Side-chain swaps in a minibinder against a FeoA-like domain

The target was the ferrous iron transporter FeoA-like domain-containing protein.

Target sequence: MVSLVNVPVSKVVIVKGFAGGRGMVMRLMQLGIHPGDRIRVLSVAPFGGAIFIENLTSGGKVAIGRGIARRIIVDYV

Starting binder sequence: MSIEEEIKEEVEEEAANLAKFLPDKDKEEKVERLVNLALRQLLRMLDEEDEEDAYVRIVDPEHGIIVTIVFIDGDLNLRVIEKDKDEQQ

The predicted pose of the binder on its target:
């Protein structure tokens, strides 16, 4: 299992869980990100910028701040 | 004050980058408008309601667009859904 921040562009991963408190987990679920979701990394902004993903399960494109992205635990498919 | 300008610039940059990946380019202007509405509400909540974390969601059901902005732990997160109405139903 790895953090989303270490996933290369174009790769598809499965969300396994979150490293954080319930408030952060609730906010991530408001972004449509749940355990079991398949997501693809579209791009990464330079200089610690956002990670852009597509949620293949729940839909939508998401820009995720790096601090939050570190707390999203994933596996490669 | 510069914090609000930084949030605005970050949202605009994130929206522009997300727009590159939208399947329907005809909706790009509508998405930008919804993002700006969500941004204004987010900034109001952070400033006027003394919130440290904020969540704003704006729905355009006619065009199948949902915009969500989450500000938590100093991080800004933006989600854009562009559905082909009933595509999933």
């Amino acid at each position: 299992m790895v953090s989303l921040v270490n996933v290369p562009v174009s790769k598809v991963v499965i969300v396994k869980g979150f490293a954080g408190g319930r408030g952060m987990v609730m906010r991530l679920m408001q972004l449509g990100i749940h355990p079991g979701d398949r997501i693809r990394v579209l791009s990464v902004a330079p200089f610690g910028g956002a990670i852009f993903i597509e949620n293949l399960t729940s839909g939508g494109k998401v820009a995720i701040g790096r601090g939050i992205a570190r707390r999203i635990i994933v596996d490669y498919v | 004050m510069s914090i609000e300008e930084e949030i605005k610039e970050e949202v605009e940059e994130e929206a522009a980058n997300l727009a590159k990946f939208l399947p329907d380019k005809d909706k790009e202007e509508k998405v930008e408008r919804l993002v700006n509405l969500a941004l204004r509400q987010l900034l109001r909540m952070l400033d006027e309601e003394d919130e440290e974390d904020a969540y704003v969601r704006i729905v355009d059901p006619e065009h199948g667009i949902i915009v969500t902005i989450v500000f938590i732990d100093g991080d800004l997160n933006l989600r854009v859904i562009e559905k082909d109405k009933d595509e999933q139903q």

All structures and all effects of sequence changes described here were inferred from computational predictions, not measured.

The first variant, E14→R/F21→L, was predicted to be deleterious relative to the starting design, which served as the initial reference. Both swaps lay in the binder's first helix, where E14 had rested against target A50, F52 and A63, and F21 against target L42 and K61. The variant could not be placed reliably on the target, so the loss could be traced neither to the reversed charge nor to the missing ring.

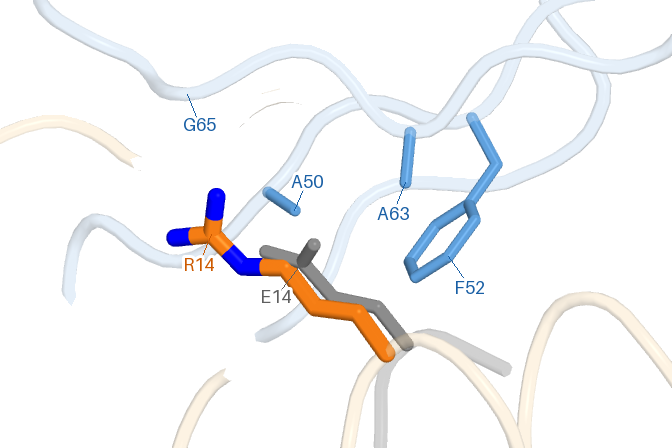
The binder swap E14→R is shown near target A50, F52, A63 and G65, with the old side chain gray, the new one orange and target residues blue. In every panel, a dashed line is a polar contact in that particular model; only those that persist from model to model count as bonds in the text.

With N17→D/A54→R, the modelled interface deteriorated. Binder N17, in the first helix, had touched target F52, while A54, in the first strand, had only grazed target R27. An added charge beside an aromatic ring and one arginine near another are both plausible liabilities, but the binding geometry was too uncertain to implicate either.

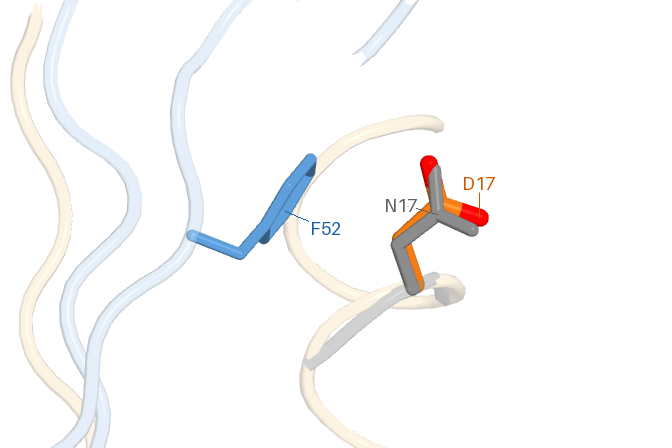
The binder swap N17→D is shown with target F52.

Y55→A/I72→G was expected to give a weaker binder. Y55, in the binder's first strand, had lain against target Q30, and I72, in the second, against target R27 and I68. No dependable model of the complex emerged. Both swaps removed side-chain surface facing the target's helices, and glycine also tends to destabilize strands, so either may have contributed.

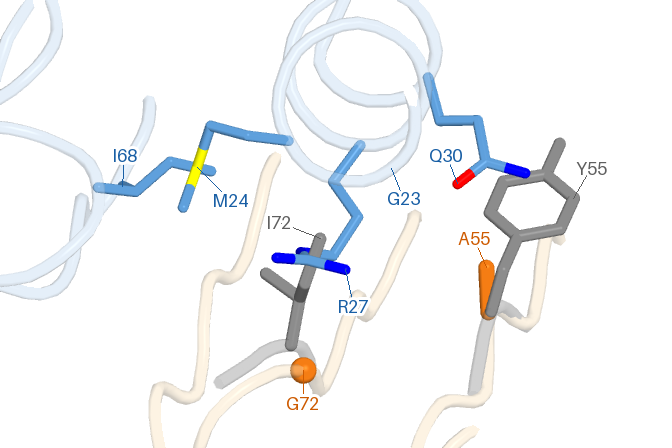
The binder swaps I72→G and Y55→A are shown with target G23, M24, R27, Q30 and I68.

The single swap L78→Y brought a large predicted loss. L78 belonged to the binder's third strand and formed a main-chain hydrogen bond with target A63, part of a strand pairing between the two proteins. Tyrosine could in principle make the same bond, yet the variant had no well-defined placement. Its rigid, bulky ring may have been hard to accommodate around the paired strands.

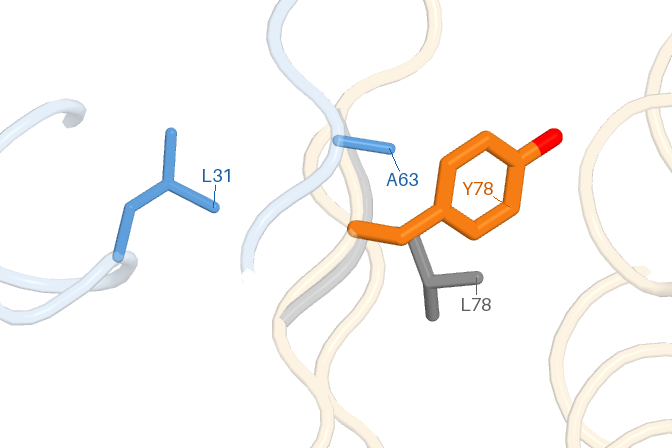
The binder swap L78→Y is shown with target L31 and A63.

V70→M was predicted to be strongly deleterious. In the binder's second strand, V70 had sat against target R27 and L31, and with methionine the docking became uncertain. Since both residues are hydrophobic, the result suggested a matter of shape: a short, branched side chain may fit this spot, and support the strand, better than a long, flexible one.

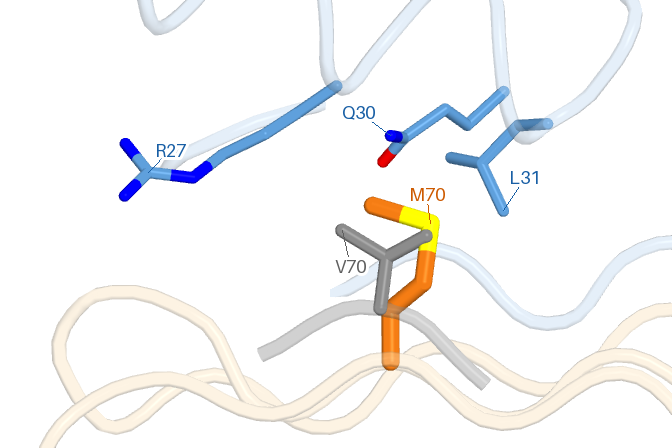
The binder swap V70→M is shown with target R27, Q30 and L31.

The modelled interface deteriorated sharply with F21→K/L78→I, and no trustworthy arrangement of the two chains was found. Lysine replaced the binder ring that had met target L42 and K61, bringing a positive charge near another lysine. Isoleucine moved the branch point closer to the binder main chain where it paired with target A63. The two effects could not be separated.

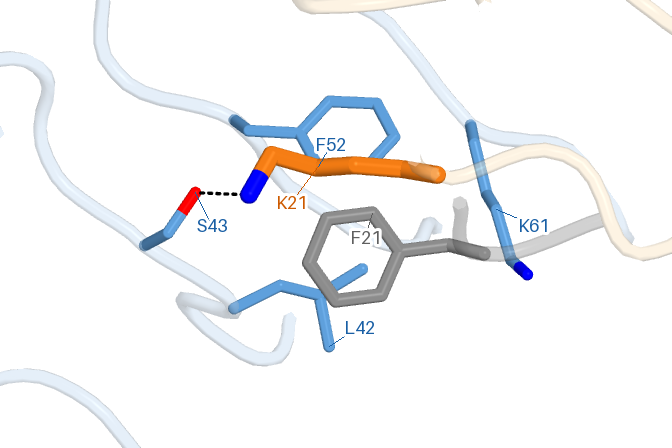
The binder swap F21→K is shown with target L42, S43, F52 and K61.

I72→F produced a predicted gain. Isoleucine in the binder's second strand had reached target R27 and I68; phenylalanine kept both and extended to G23 and M24. The broader ring probably covered more of this helical surface, where a glycine leaves room and a methionine offers a nonpolar partner. This variant became the reference.

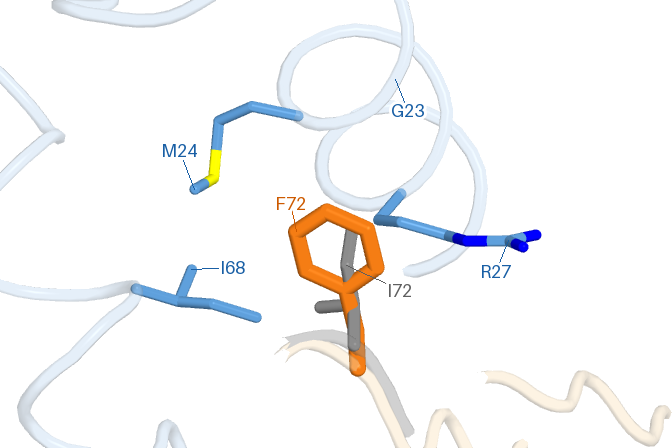
The binder swap I72→F is shown with target G23, M24, R27 and I68.

F21→V/I81→V was expected to hurt considerably. In the new reference, binder F21 lay against target L42 and K61 and also hydrogen-bonded to K61 through its main chain, whereas I81, in the third strand, only brushed target G59 and G60. The variant's position on the target was unresolved. Losing the ring for a small residue poorly suited to helices seemed the likelier cause, although neither swap was tested alone.

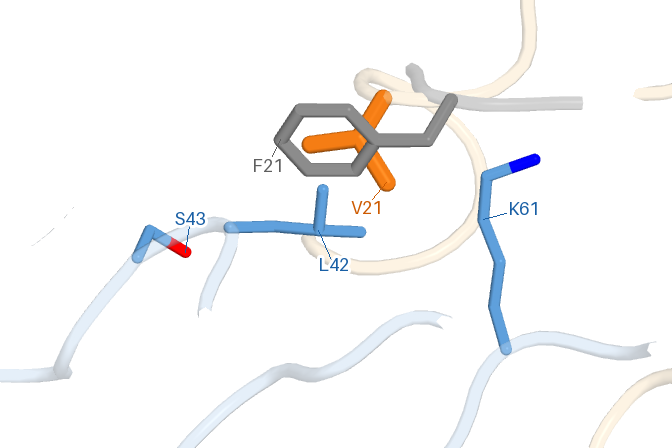
The binder swap F21→V is shown with target L42, S43 and K61.

For E14→W, the prediction was a loss. Glutamate in the reference binder touched target A50 and A63, and tryptophan added F52. Elsewhere, binder L76 gained a main-chain hydrogen bond with target G65, while binder D75 lost its contact with that glycine. These changes did not readily explain the outcome, but they showed that a larger residue reaching more of the target need not be favored.

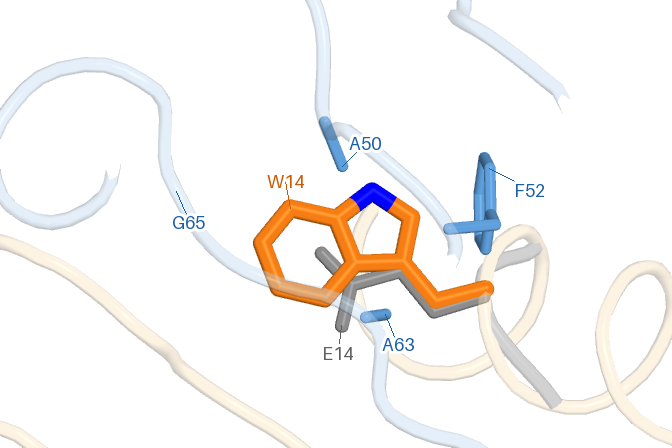
The binder swap E14→W is shown with target A50, F52, A63 and G65.

The modelled interface improved with L78→M. The binder's main-chain hydrogen bond to target A63 persisted and no new contact appeared, so the contacts left the gain unexplained. One possibility was that an unbranched, flexible side chain settled around the strand pairing more easily than leucine or tyrosine. M78 joined F72 in the reference.

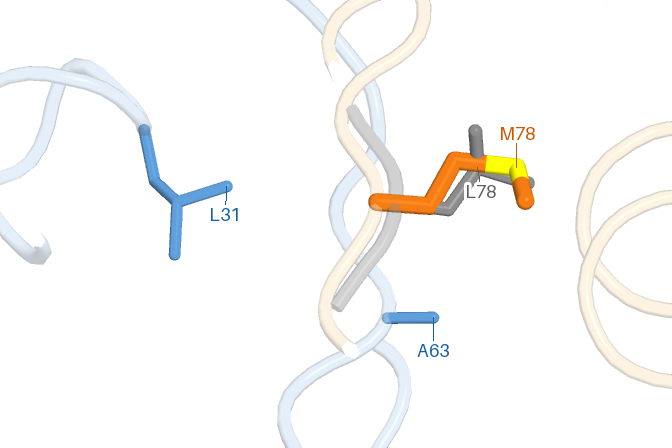
The binder swap L78→M is shown with target L31 and A63.

F72→L/M78→G was expected to give a much weaker binder, and its docking could not be established. It removed the binder ring that had spanned target G23, M24, R27 and I68, and put glycine in the strand paired with target A63. Reduced coverage and a looser main chain were both reasonable explanations, with neither isolated.

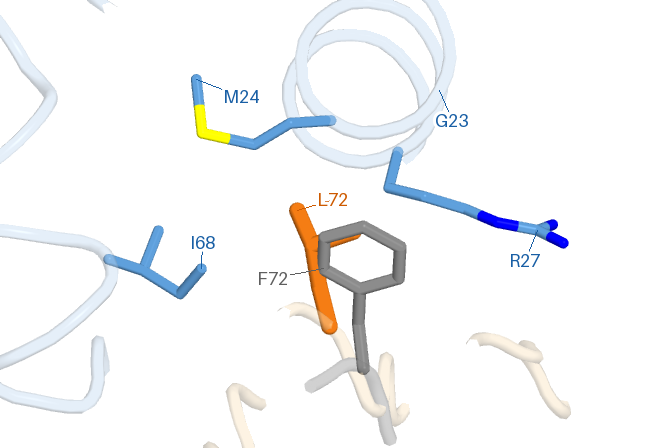
The binder swap F72→L is shown with target G23, M24, R27 and I68.

A large predicted loss followed F21→H/Y55→K. Binder H21 still met target L42 and K61 and formed a hydrogen bond to S43, though the main-chain bond to K61 was gone. Binder K55 touched target Q30, as tyrosine had. Much of the contact pattern thus survived, and the cost may have come from putting more polar side chains in place of either or both aromatic residues.

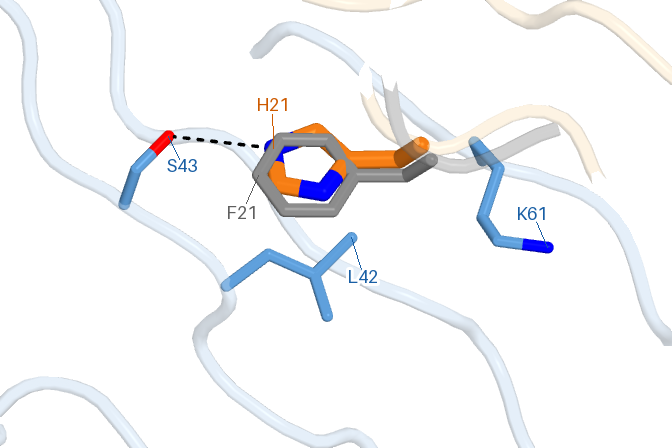
The binder swap F21→H is shown with target L42, S43 and K61.

N17→E/D73→E was predicted to be strongly beneficial. Binder E17 retained the contact with target F52 and added a hydrogen bond to S43. In a binder loop, D73 had lacked a steady partner, whereas E73 formed a salt bridge with target R71. Binder F21 also gained contact with target S43, and binder L22 with K61. Glutamate's extra methylene probably brought polar partners within reach, although the share of each swap was unknown. Both were carried into the reference.

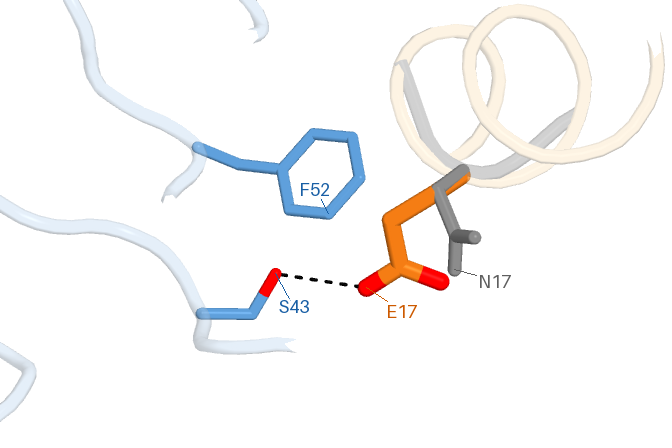
The binder swap N17→E is shown with target S43 and F52.

With E14→Q/D75→E/N77→M, the modelled interface improved. Binder Q14 met target A50, F52 and A63, as glutamate had in the reference. In the third strand, E75 kept the contact with target G65 and the hydrogen bond to the G67 main chain, and now also lay against G67 and I68. M77 gave up asparagine's hydrogen bond to the target G65 main chain, but extended from L31 to I64 and I68.

Nearby, binder T68 gained contact with target L31, and binder L76 formed a main-chain hydrogen bond with G65. Methionine appeared well matched to the target's cluster of aliphatic residues, though no swap could be credited individually. All three entered the reference.

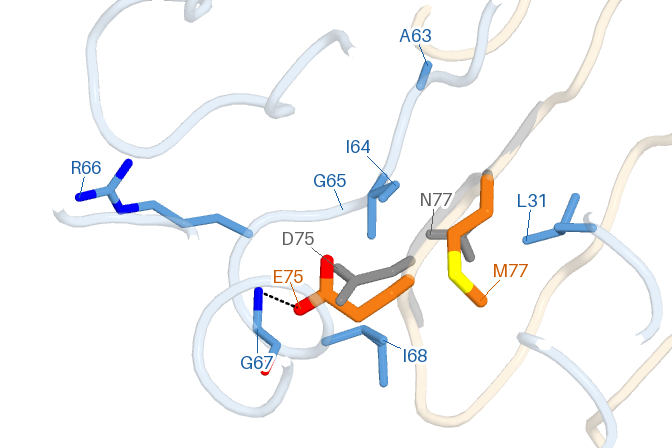
The binder swaps N77→M and D75→E are shown with target L31, A63, I64, G65, R66, G67 and I68.

Y55→V was predicted to be neutral. Valine in the binder's first strand preserved the contact with target Q30 and also touched R27. An aromatic ring therefore seemed dispensable here, at least when replaced by a nonpolar residue that favors strands. The reference kept Y55.

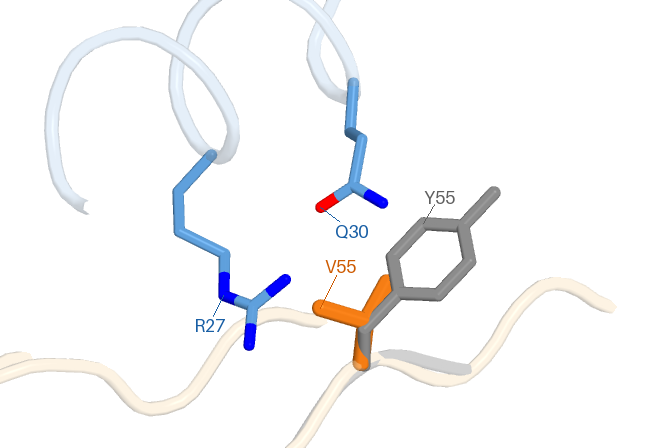
The binder swap Y55→V is shown with target R27 and Q30.

F21→Y/V80→I left the modelled interface essentially unchanged. Binder Y21 stayed against target L42 and K61, lost the contact with S43 and gained a hydrogen bond to the L42 main chain. Binder I80 maintained the third strand's main-chain bond with target K61. Both swaps were conservative and seemed tolerated, though opposing effects could have cancelled. Neither was retained.

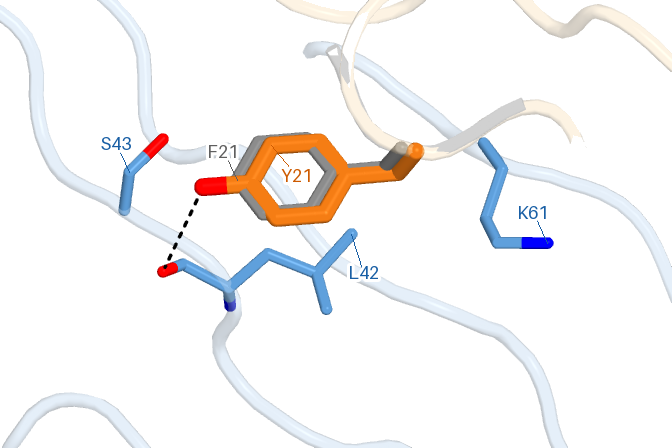
The binder swap F21→Y is shown with target L42, S43 and K61.

The best design overall was thus E14→Q/N17→E/I72→F/D73→E/D75→E/N77→M/L78→M. Its interface was modelled with confidence, and it was expected to be a much stronger binder than the starting design.

Final binder sequence: MSIEEEIKEEVEEQAAELAKFLPDKDKEEKVERLVNLALRQLLRMLDEEDEEDAYVRIVDPEHGIIVTIVFFEGELMMRVIEKDKDEQQ

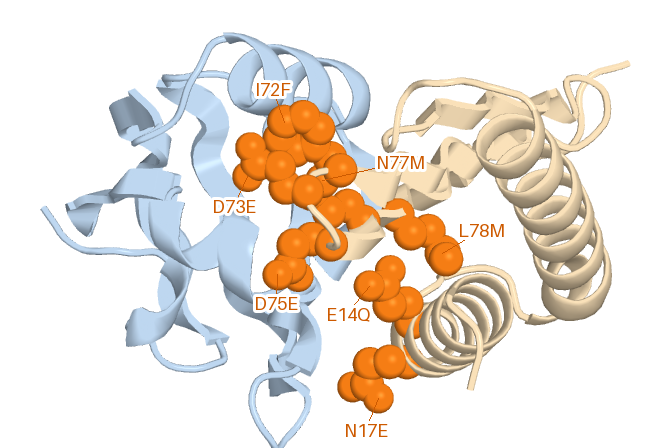
The whole final complex is shown with the target pale blue, the binder pale orange and side chains that differ from the start as orange spheres.

The predictions favored a binder built around a strand pairing, with binder positions 76, 78 and 80 hydrogen-bonded to the main chain of target G65, A63 and K61. Flexible methionine was preferred at 78, and methionine at 77, facing target L31, I64 and I68, belonged to a favorable combination. Binder R79, never varied, hydrogen-bonded to target L31, S58 and G59. Against the target's helices, the models favored phenylalanine at binder position 72 and compact valine at 70, while 55 accepted tyrosine or valine.

On the binder's helix, the unvaried L18 lay against target F52, K61, V62 and A63. Position 21 appeared to suit phenylalanine or tyrosine, since every variant with another residue there fared worse, though always alongside a second swap. Glutamine or glutamate served at 14. Glutamates at 17, 73 and 75, reaching target S43, R71 and the G67 main chain, featured in the predicted gains. The clearest things to avoid were tyrosine at 78, methionine at 70 and tryptophan at 14, each predicted to hurt on its own; paired swaps also cast doubt on glycine in the binder's contacting strands.